# Antibody Fv substitutions against a DUF1150 family protein

The target was a DUF1150 family protein from Gammaproteobacteria.

Target sequence (residues unprefixed): MHTIEMALNMLRIGHLIECEIVPSDKKAGAYNVVTIAQQGQGGDRYLVTDDAGRVIECSTSYAKSVATRIGFQDAQIKTTS

Starting Fv (heavy chain H:, light chain L:, each numbered sequentially): VH: EVQLVESGGGLVQPGKSLKLSCEASGFTFSFRVMHWVRQAPGRGLESVAYISQDGSETKYADAVKGRFTVSRDNAKNLLFLQMNILKSEDTAMYYCARADGYSLYWGQGTMVTVSS VL: DIQMTQSPSSLPASLGDRVTINCQASQDISKYLNWYQQKPGKAPKLLIYYADRLADGVPSRFSGSGSGRDSSFTISSLESEDIGSYYCQQSHDVLITFGPGTKLEIK

Modelled complex:
């Protein structure tokens, strides 16, 4: 799991390449923000948290604003229903 | 297939300028942070420059600050290194490198020789 | 900038030996550290990434460990094709830096 600030730094350094907005397993109708580091044959996936370390559970529109705040381009953001 | 191909190296006199290019293919270039890394003959690896995905942030090694400029053209899949006021200590193989998650993917390099 | 050091700078060893190379960073870099092998006239080849993960196609005799400021790289049983130079590299900062290298030679 990574805070927004940690995710921003990882993107800036070049560790992250994509962001996914996925349905939450914990809260029906809510979404998580997931960042993806691609290495070798697989990828590492990280849930994004607020500054207090709480996993973000939100609308898709707010989730997209979080991804943009991290610094992802629109083409790097994928929403999964 | 992922490829990084450097070009523009050669023999140049001290004080002159040279522009290196790196052509990327096989991946989405605009999604990737890029680096220039060099290696003088018989010496270790030395980072030269960093450029962010959109080119808005750059960083340079102290040895090249004020003389070298990294840039990119994401529409053409090109990375550049403008090298001004070249010195003999700039003699090296120059590699472009893609940030690849936690590591780097390397090109084959282009040789720059600065000699009178 | 994050300064990287390596020890030893030169390492003569016999076939079959266990070989260890150490790397130290000037600040905490977590596990954002890679190890490369370089043969003369060739680009560096990635062996280990994220401190302890083996890159694709790399023999299992190679391993890495460490976090924070101290990392190590091990060859469990030295083979003749392992001759070359070895570099650690931090990927914690936007300006990456390398250790000065270790030249591995067969006695």
């Amino acid at each position: 799991m990574h805070t927004i600030e940690m995710a921003l730094n990882m993107l800036r350094i070049g560790h992250l390449i994509e962001c996914e907005i996925v349905p939450s397993d914990k809260k029906a109708g809510a979404y998580n923000v997931v960042t993806i580091a691609q290495q070798g044959q697989g990828g590492d996936r990280y849930l994004v948290t607020d500054d207090a370390g709480r996993v973000i559970e939100c609308s898709t529109s707010y989730a997209k604003s979080v991804a943009t705040r991290i610094g992802f381009q629109d083409a790097q953001i994928k929403t999964t229903s | 297939e992922v490829q990084l191909v450097e070009s523009g190296g050669g023999l140049v006199q001290p004080g002159k300028s040279l522009k290196l290019s790196c052509e990327a293919s096989g991946f989405t270039f605009s999604f990737r942070v890029m680096h220039w890394v060099r290696q003088a003959p018989g010496r270790g690896l030395e980072s030269v420059a960093y450029i962010s995905q959109d080119g808005s942030e750059t960083k340079y090694a102290d040895a090249v600050k004020g003389r070298f400029t990294v840039s990119r053209d994401n529409a053409k899949n090109l990375l550049f290194l403008q090298m001004n006021i070249l010195k003999s200590e700039d003699t090296a193989m120059y590699y472009c490198a893609r940030a690849d998650g936690y590591s780097l993917y390397w090109g084959q390099g282009t040789m720059v020789t600065v000699s009178s | 900038d994050i300064q990287m050091t390596q020890s030893p700078s030169s390492l003569p060893a016999s076939l079959g030996d266990r070989v260890t190379i150490n790397c130290q960073a000037s600040q905490d870099i977590s596990k954002y550290l890679n190890w490369y092998q370089q043969k003369p006239g060739k680009a560096p080849k990635l062996l280990i990434y994220y401190a302890d993960r083996l890159a694709d196609g790399v023999p299992s005799r190679f391993s890495g460990s460490g976090s924070g400021r101290d990392s190590s790289f091990t060859i469990s049983s030295l083979e003749s094709e392992d001759i070359g130079s070895y570099y650690c590299q931090q990927s914690h900062d936007v300006l990456i830096t390398f250790g000065p290298g270790t030249k591995l030679e067969i006695k």

All structures and binding effects here were computed, not measured.

## H:D100Q

H:D100, in CDR-H3, only grazed Q38 and Q39. Replacing it with glutamine left predicted binding about the same as in the starting design, which remained the parent. The glutamine brushed G14 and I17 instead, suggesting that the negative charge had contributed little.

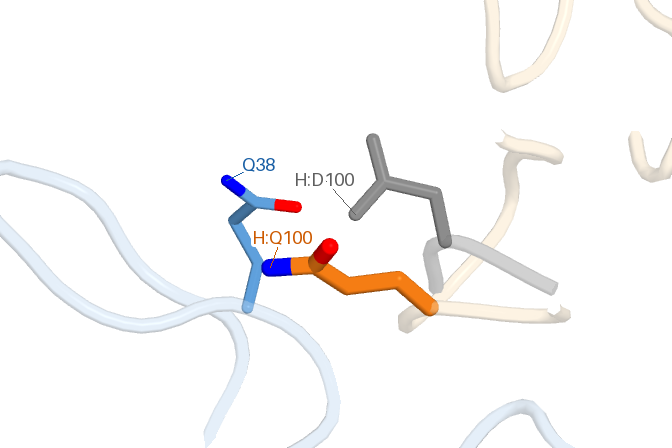
H:D100Q near Q38, with the old side chain gray, the new one orange and target residues blue. Dashes in these pictures mark polar contacts in a single prediction; the discussion ignores those that don't recur across predictions.

## H:S30H

H:S30, in CDR-H1, hydrogen-bonded to Q73 through its backbone. Histidine here was predicted to impair binding and was dropped. It kept that bond and added another to Q73, while H:Y102 gained packing on Q38, so the contacts did not explain the loss.

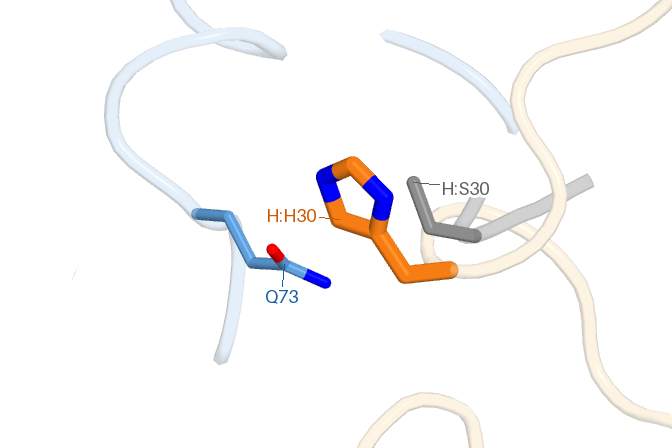
H:S30H beside Q73.

## H:G101K

H:G101, in CDR-H3, used its backbone to hydrogen-bond to H15 and to the Q38 backbone. Lysine was predicted to improve binding, and this design became the parent.

The Q38 bond went, but lysine kept the H15 bond, packed on H15 and A37, formed a salt bridge with D44 and hydrogen-bonded to Y46. It probably helped by filling space that glycine left empty. Nearby, H:Y102 lost its A37 packing and D44 bond. H:Q53 switched its hydrogen bond from Q73 to the L11 backbone, H:F31 reached E18, and H:D54 packed on Q73.

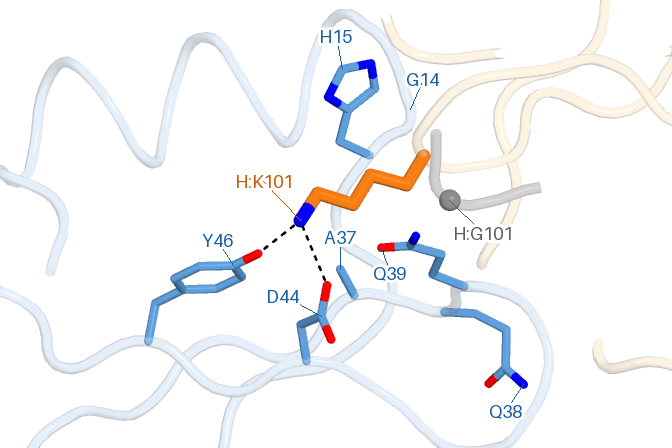
H:G101K among H15, A37, Q38, D44 and Y46.

## H:R32Q/H:V33Y

In CDR-H1, H:R32 rested on I17 and H:V33 on G14. Together, the substitutions were predicted to impair binding severely, and both were discarded. The complex could not be modelled reliably. A tyrosine may be too large to sit against G14, but neither change was tested alone.

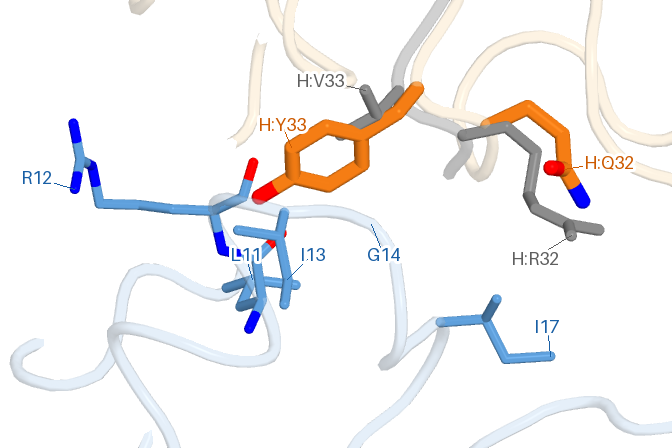
H:R32Q/H:V33Y overlaid on the parent's pose, near L11, R12, I13, G14 and I17.

## H:R32Y/L:S91H

H:R32 packed on I17, while L:S91, in CDR-L3, made only slight contact with I13 and H15. Predicted binding improved, making this the new parent.

H:Y32 stayed on I17 and added a hydrogen bond to Q39. L:H91 packed on H15, bonded to it through its own backbone, and hydrogen-bonded to the I13 backbone. Elsewhere, H:F31 gained packing on I17, H:V33 on I13, and H:Y102 bonded to the D44 backbone. Both new rings offered flat packing surfaces with polar groups, which plausibly suited this mixed patch, though this design could not divide the credit.

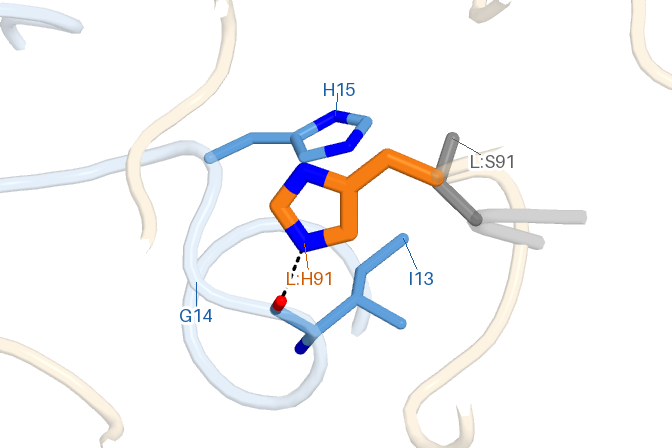
L:S91H beside I13, G14 and H15.

## H:F31L/H:Y102D

H:F31, in CDR-H1, lay across I17, E18, Q39, A75 and Q76. H:Y102, in CDR-H3, packed on A37 and bonded to both the backbone and side chain of D44. The pair caused a large predicted loss of binding and was rejected.

Leucine no longer reached Q39 or A75, and aspartate merely skimmed Q38. H:K101 gained packing on D44, but its Y46 bond disappeared, as did the contacts from H:S30 to Q73 and H:V33 to I13. Lost aromatic surface or a new negative charge near D44 could have been responsible.

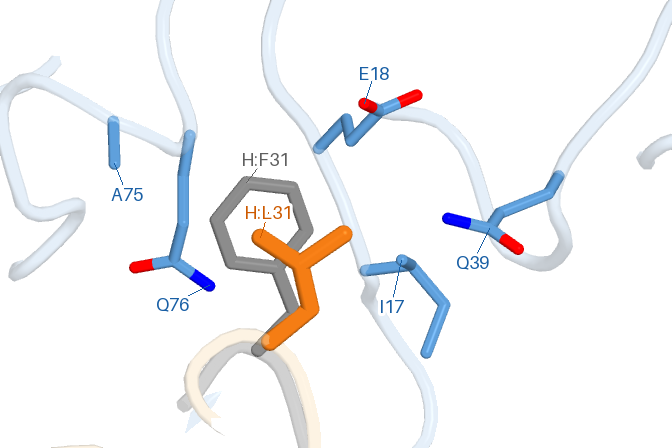
H:F31L with I17, E18, Q39, A75 and Q76.

## H:D100E

In this parent, H:D100 lightly touched G14, H15, I17 and A37. Lengthening it to glutamate was predicted to impair binding, so aspartate stayed. Glutamate grazed G14 and Q38, and H:Y102 lost its bond to the D44 backbone. The longer acid may have nudged the loop out of place.

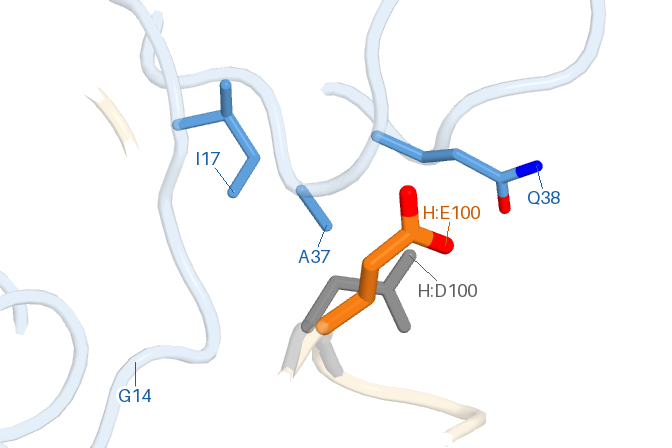
H:D100E near G14, I17, A37 and Q38.

## H:Q53L

H:Q53, in CDR-H2, hydrogen-bonded to the L11 backbone. With leucine, predicted binding fell sharply, and the parent was kept. Leucine packed on L11 but could not hydrogen-bond, probably leaving a backbone group without its polar partner.

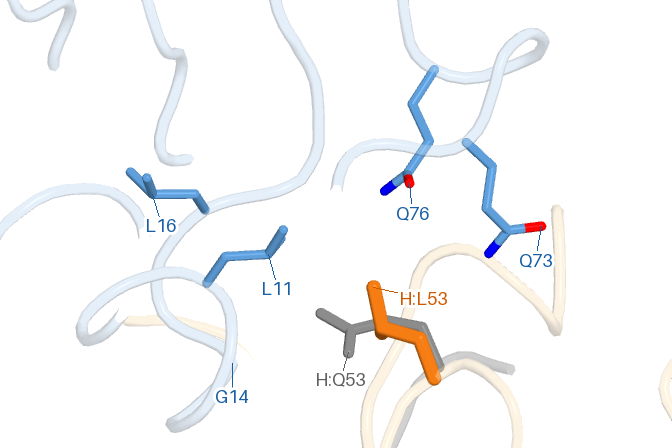
H:Q53L among L11, G14, L16, Q73 and Q76.

## H:K101H/L:H92I

H:K101 contacted H15, A37, D44 and Y46, whereas L:H92, in CDR-L3, scarcely met I13. The pair made little predicted difference and was not adopted.

H:H101 packed on H15, A37 and D44 and hydrogen-bonded to H15 and Y46, perhaps compensating for the missing salt bridge. L:I92 remained peripheral, and L:H91 lost its bond to the I13 backbone.

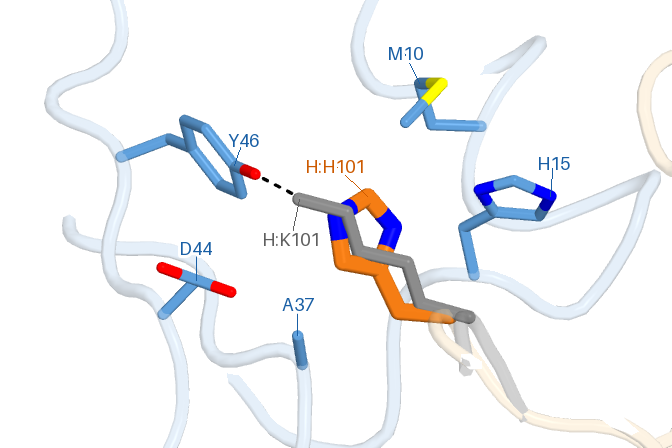
H:K101H with M10, H15, A37, D44 and Y46.

## H:T28H/H:K101M

H:T28, in CDR-H1, hydrogen-bonded to Q39, and H:K101 supplied the salt bridge to D44 and the bond to Y46. Predicted binding was again essentially unchanged, and the parent stood.

H:H28 packed on Q39 and bonded to it through the backbone. Methionine packed on H15, A37 and Y46 without polar bonds, while H:V33 lost I13. Filling the space at H:101 thus seemed more important than charge, although the accompanying substitutions could have masked a cost in both designs.

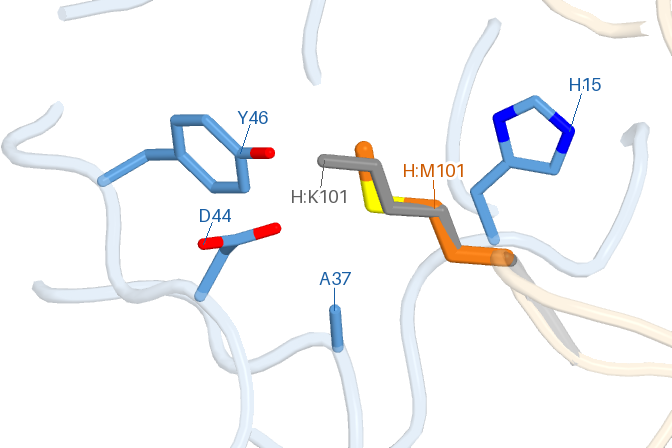
H:K101M with H15, A37, D44 and Y46.

## H:Y32R

H:Y32 packed on I17 and bonded to Q39. Restoring arginine, with L:H91 still present, was predicted to impair binding, so tyrosine was retained.

Arginine kept I17 but not Q39, and the contacts from H:V33 to I13 and H:Y102 to the D44 backbone vanished. This isolated a benefit of tyrosine, whose rigid ring may have steadied the surrounding loops.

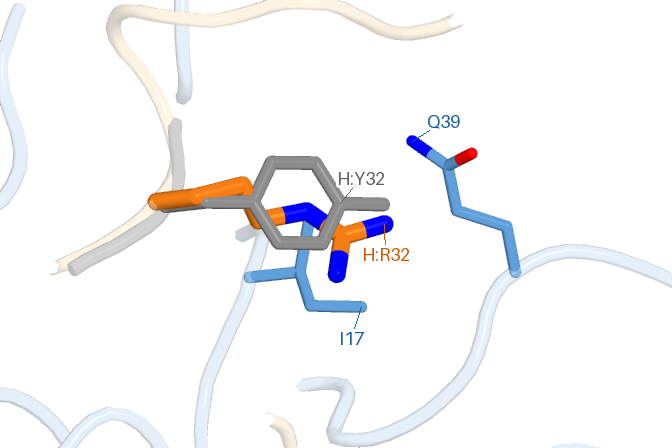
H:Y32R beside I17 and Q39.

## H:S103G

H:S103, in CDR-H3, had no consistent contact with the target. Glycine was predicted to improve binding and was carried into the new parent.

It made no consistent contact either, but L:H91 gained another hydrogen bond to H15. The effect was presumably indirect: removing the side chain may have given the loop, or the neighbouring light chain, room to settle.

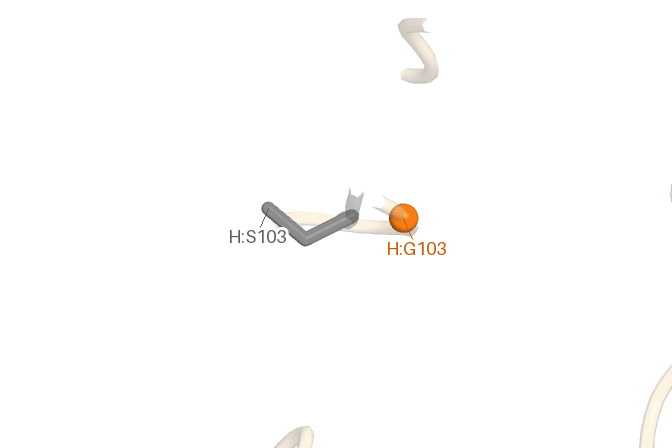
H:S103G, with no target residue close enough to be drawn.

## H:F31K

H:F31 still covered I17, E18, Q39, A75 and Q76. Lysine weakened predicted binding and was set aside. It formed a salt bridge with E18 but lost Q39 and A75, and H:S30 lost its Q73 bond. Leucine had shed the same contacts, suggesting that this patch suited a broad ring better than a charge partner.

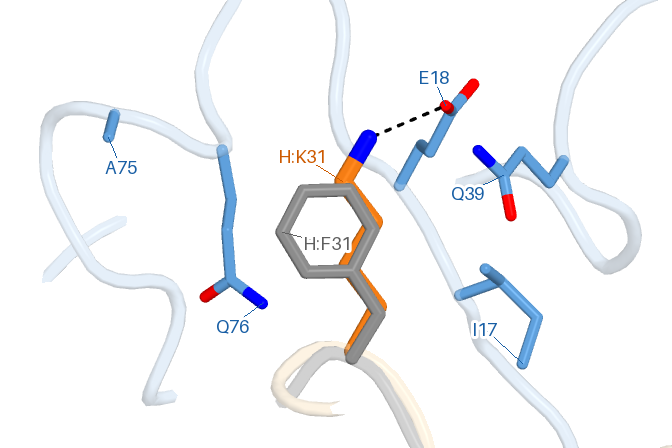
H:F31K with I17, E18, Q39, A75 and Q76.

## H:D100T

H:D100 now brushed G14, H15 and I17. Threonine had no clear effect on predicted binding and was not kept. It made the same faint contacts, consistent with a position that did not need its charge.

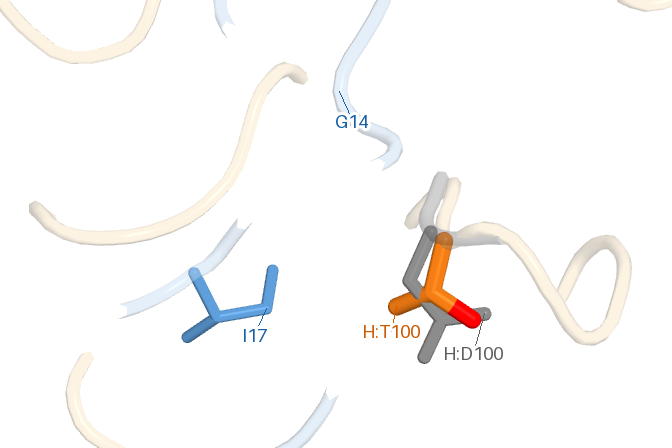
H:D100T near G14 and I17.

## H:Y50K

H:Y50, in CDR-H2, hydrogen-bonded to the R12 backbone. Lysine was predicted to impair binding greatly and was rejected. No dependable pose emerged, so the cause was uncertain, but the substitution removed both ring and hydroxyl while putting a positive charge near R12.

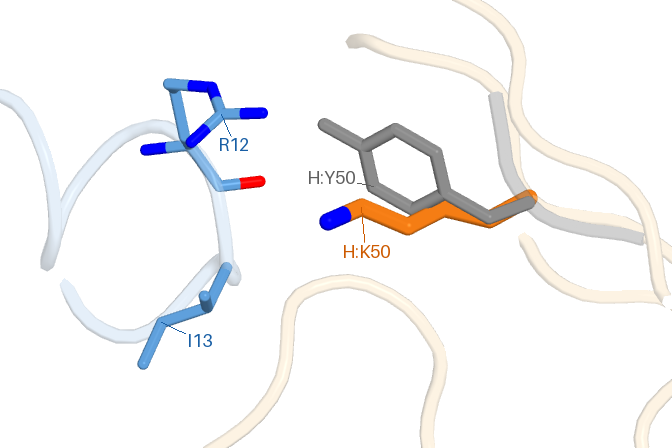
H:Y50K overlaid on the parent's pose, near R12 and I13.

## L:V94I

L:V94, in CDR-L3, packed on R12 and I13. Predicted binding held steady with isoleucine, and valine stayed. The extra methyl group reached no new target residue, so valine apparently sufficed.

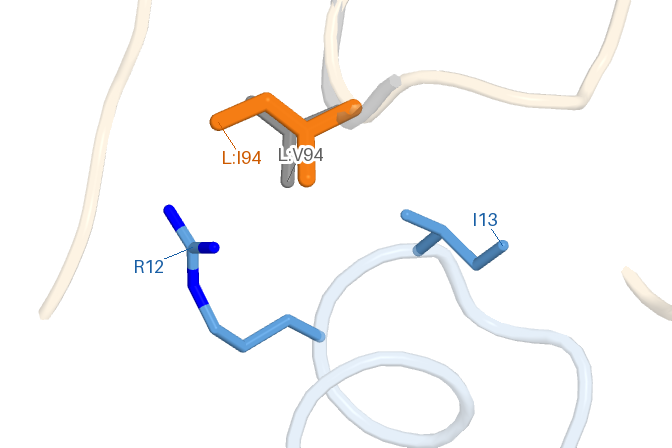
L:V94I against R12 and I13.

## H:S30N

H:S30 still bonded to Q73 through its backbone. Asparagine was predicted to leave binding about the same and was not taken forward. It preserved that bond, which did not require serine's side chain.

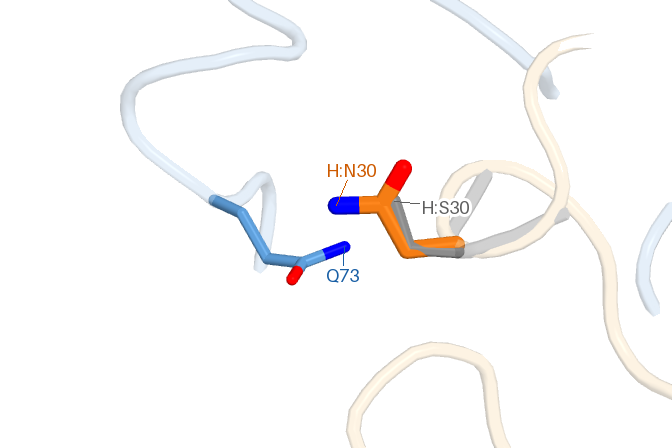
H:S30N beside Q73.

## The resulting Fv

The best design was H:R32Y/H:G101K/H:S103G/L:S91H. It had a confidently modelled interface and was predicted to bind far better than the starting Fv.

Final sequence: VH: EVQLVESGGGLVQPGKSLKLSCEASGFTFSFYVMHWVRQAPGRGLESVAYISQDGSETKYADAVKGRFTVSRDNAKNLLFLQMNILKSEDTAMYYCARADKYGLYWGQGTMVTVSS VL: DIQMTQSPSSLPASLGDRVTINCQASQDISKYLNWYQQKPGKAPKLLIYYADRLADGVPSRFSGSGSGRDSSFTISSLESEDIGSYYCQQHHDVLITFGPGTKLEIK

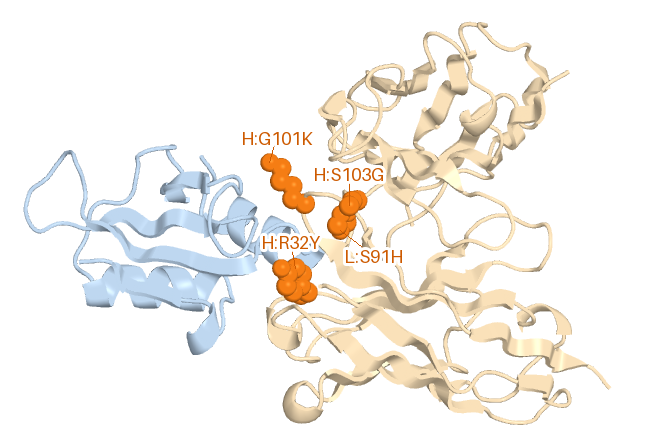
The final complex, with the target pale blue, the binder pale orange and side chains that differ from the start as orange spheres.

## What the predictions favor

Along the target's M10 to H15 stretch, the predictions favored polar side chains that reach the backbone: H:Q53 for L11, H:Y50 for R12 and L:H91 for I13. The last also engaged H15, though its benefit was never isolated. H:E57 paired with R12, L:Y32 packed on M10 and H15, and compact hydrophobic residues at H:33 and L:94 covered I13.

Around I17, they favored aromatic rings at H:31 and H:32. Near A37, D44 and Y46, they favored a substantial side chain at H:101, with H:Y102 alongside and glycine at H:103. Lysine worked at H:101, and histidine and methionine appeared tolerated in paired substitutions.

The predictions argued against leucine at H:53, lysine at H:31 or H:50, arginine at H:32, histidine at H:30 and glutamate at H:100, as well as the pairs H:R32Q/H:V33Y and H:F31L/H:Y102D. An added hydrogen bond or salt bridge did not by itself ensure better predicted binding.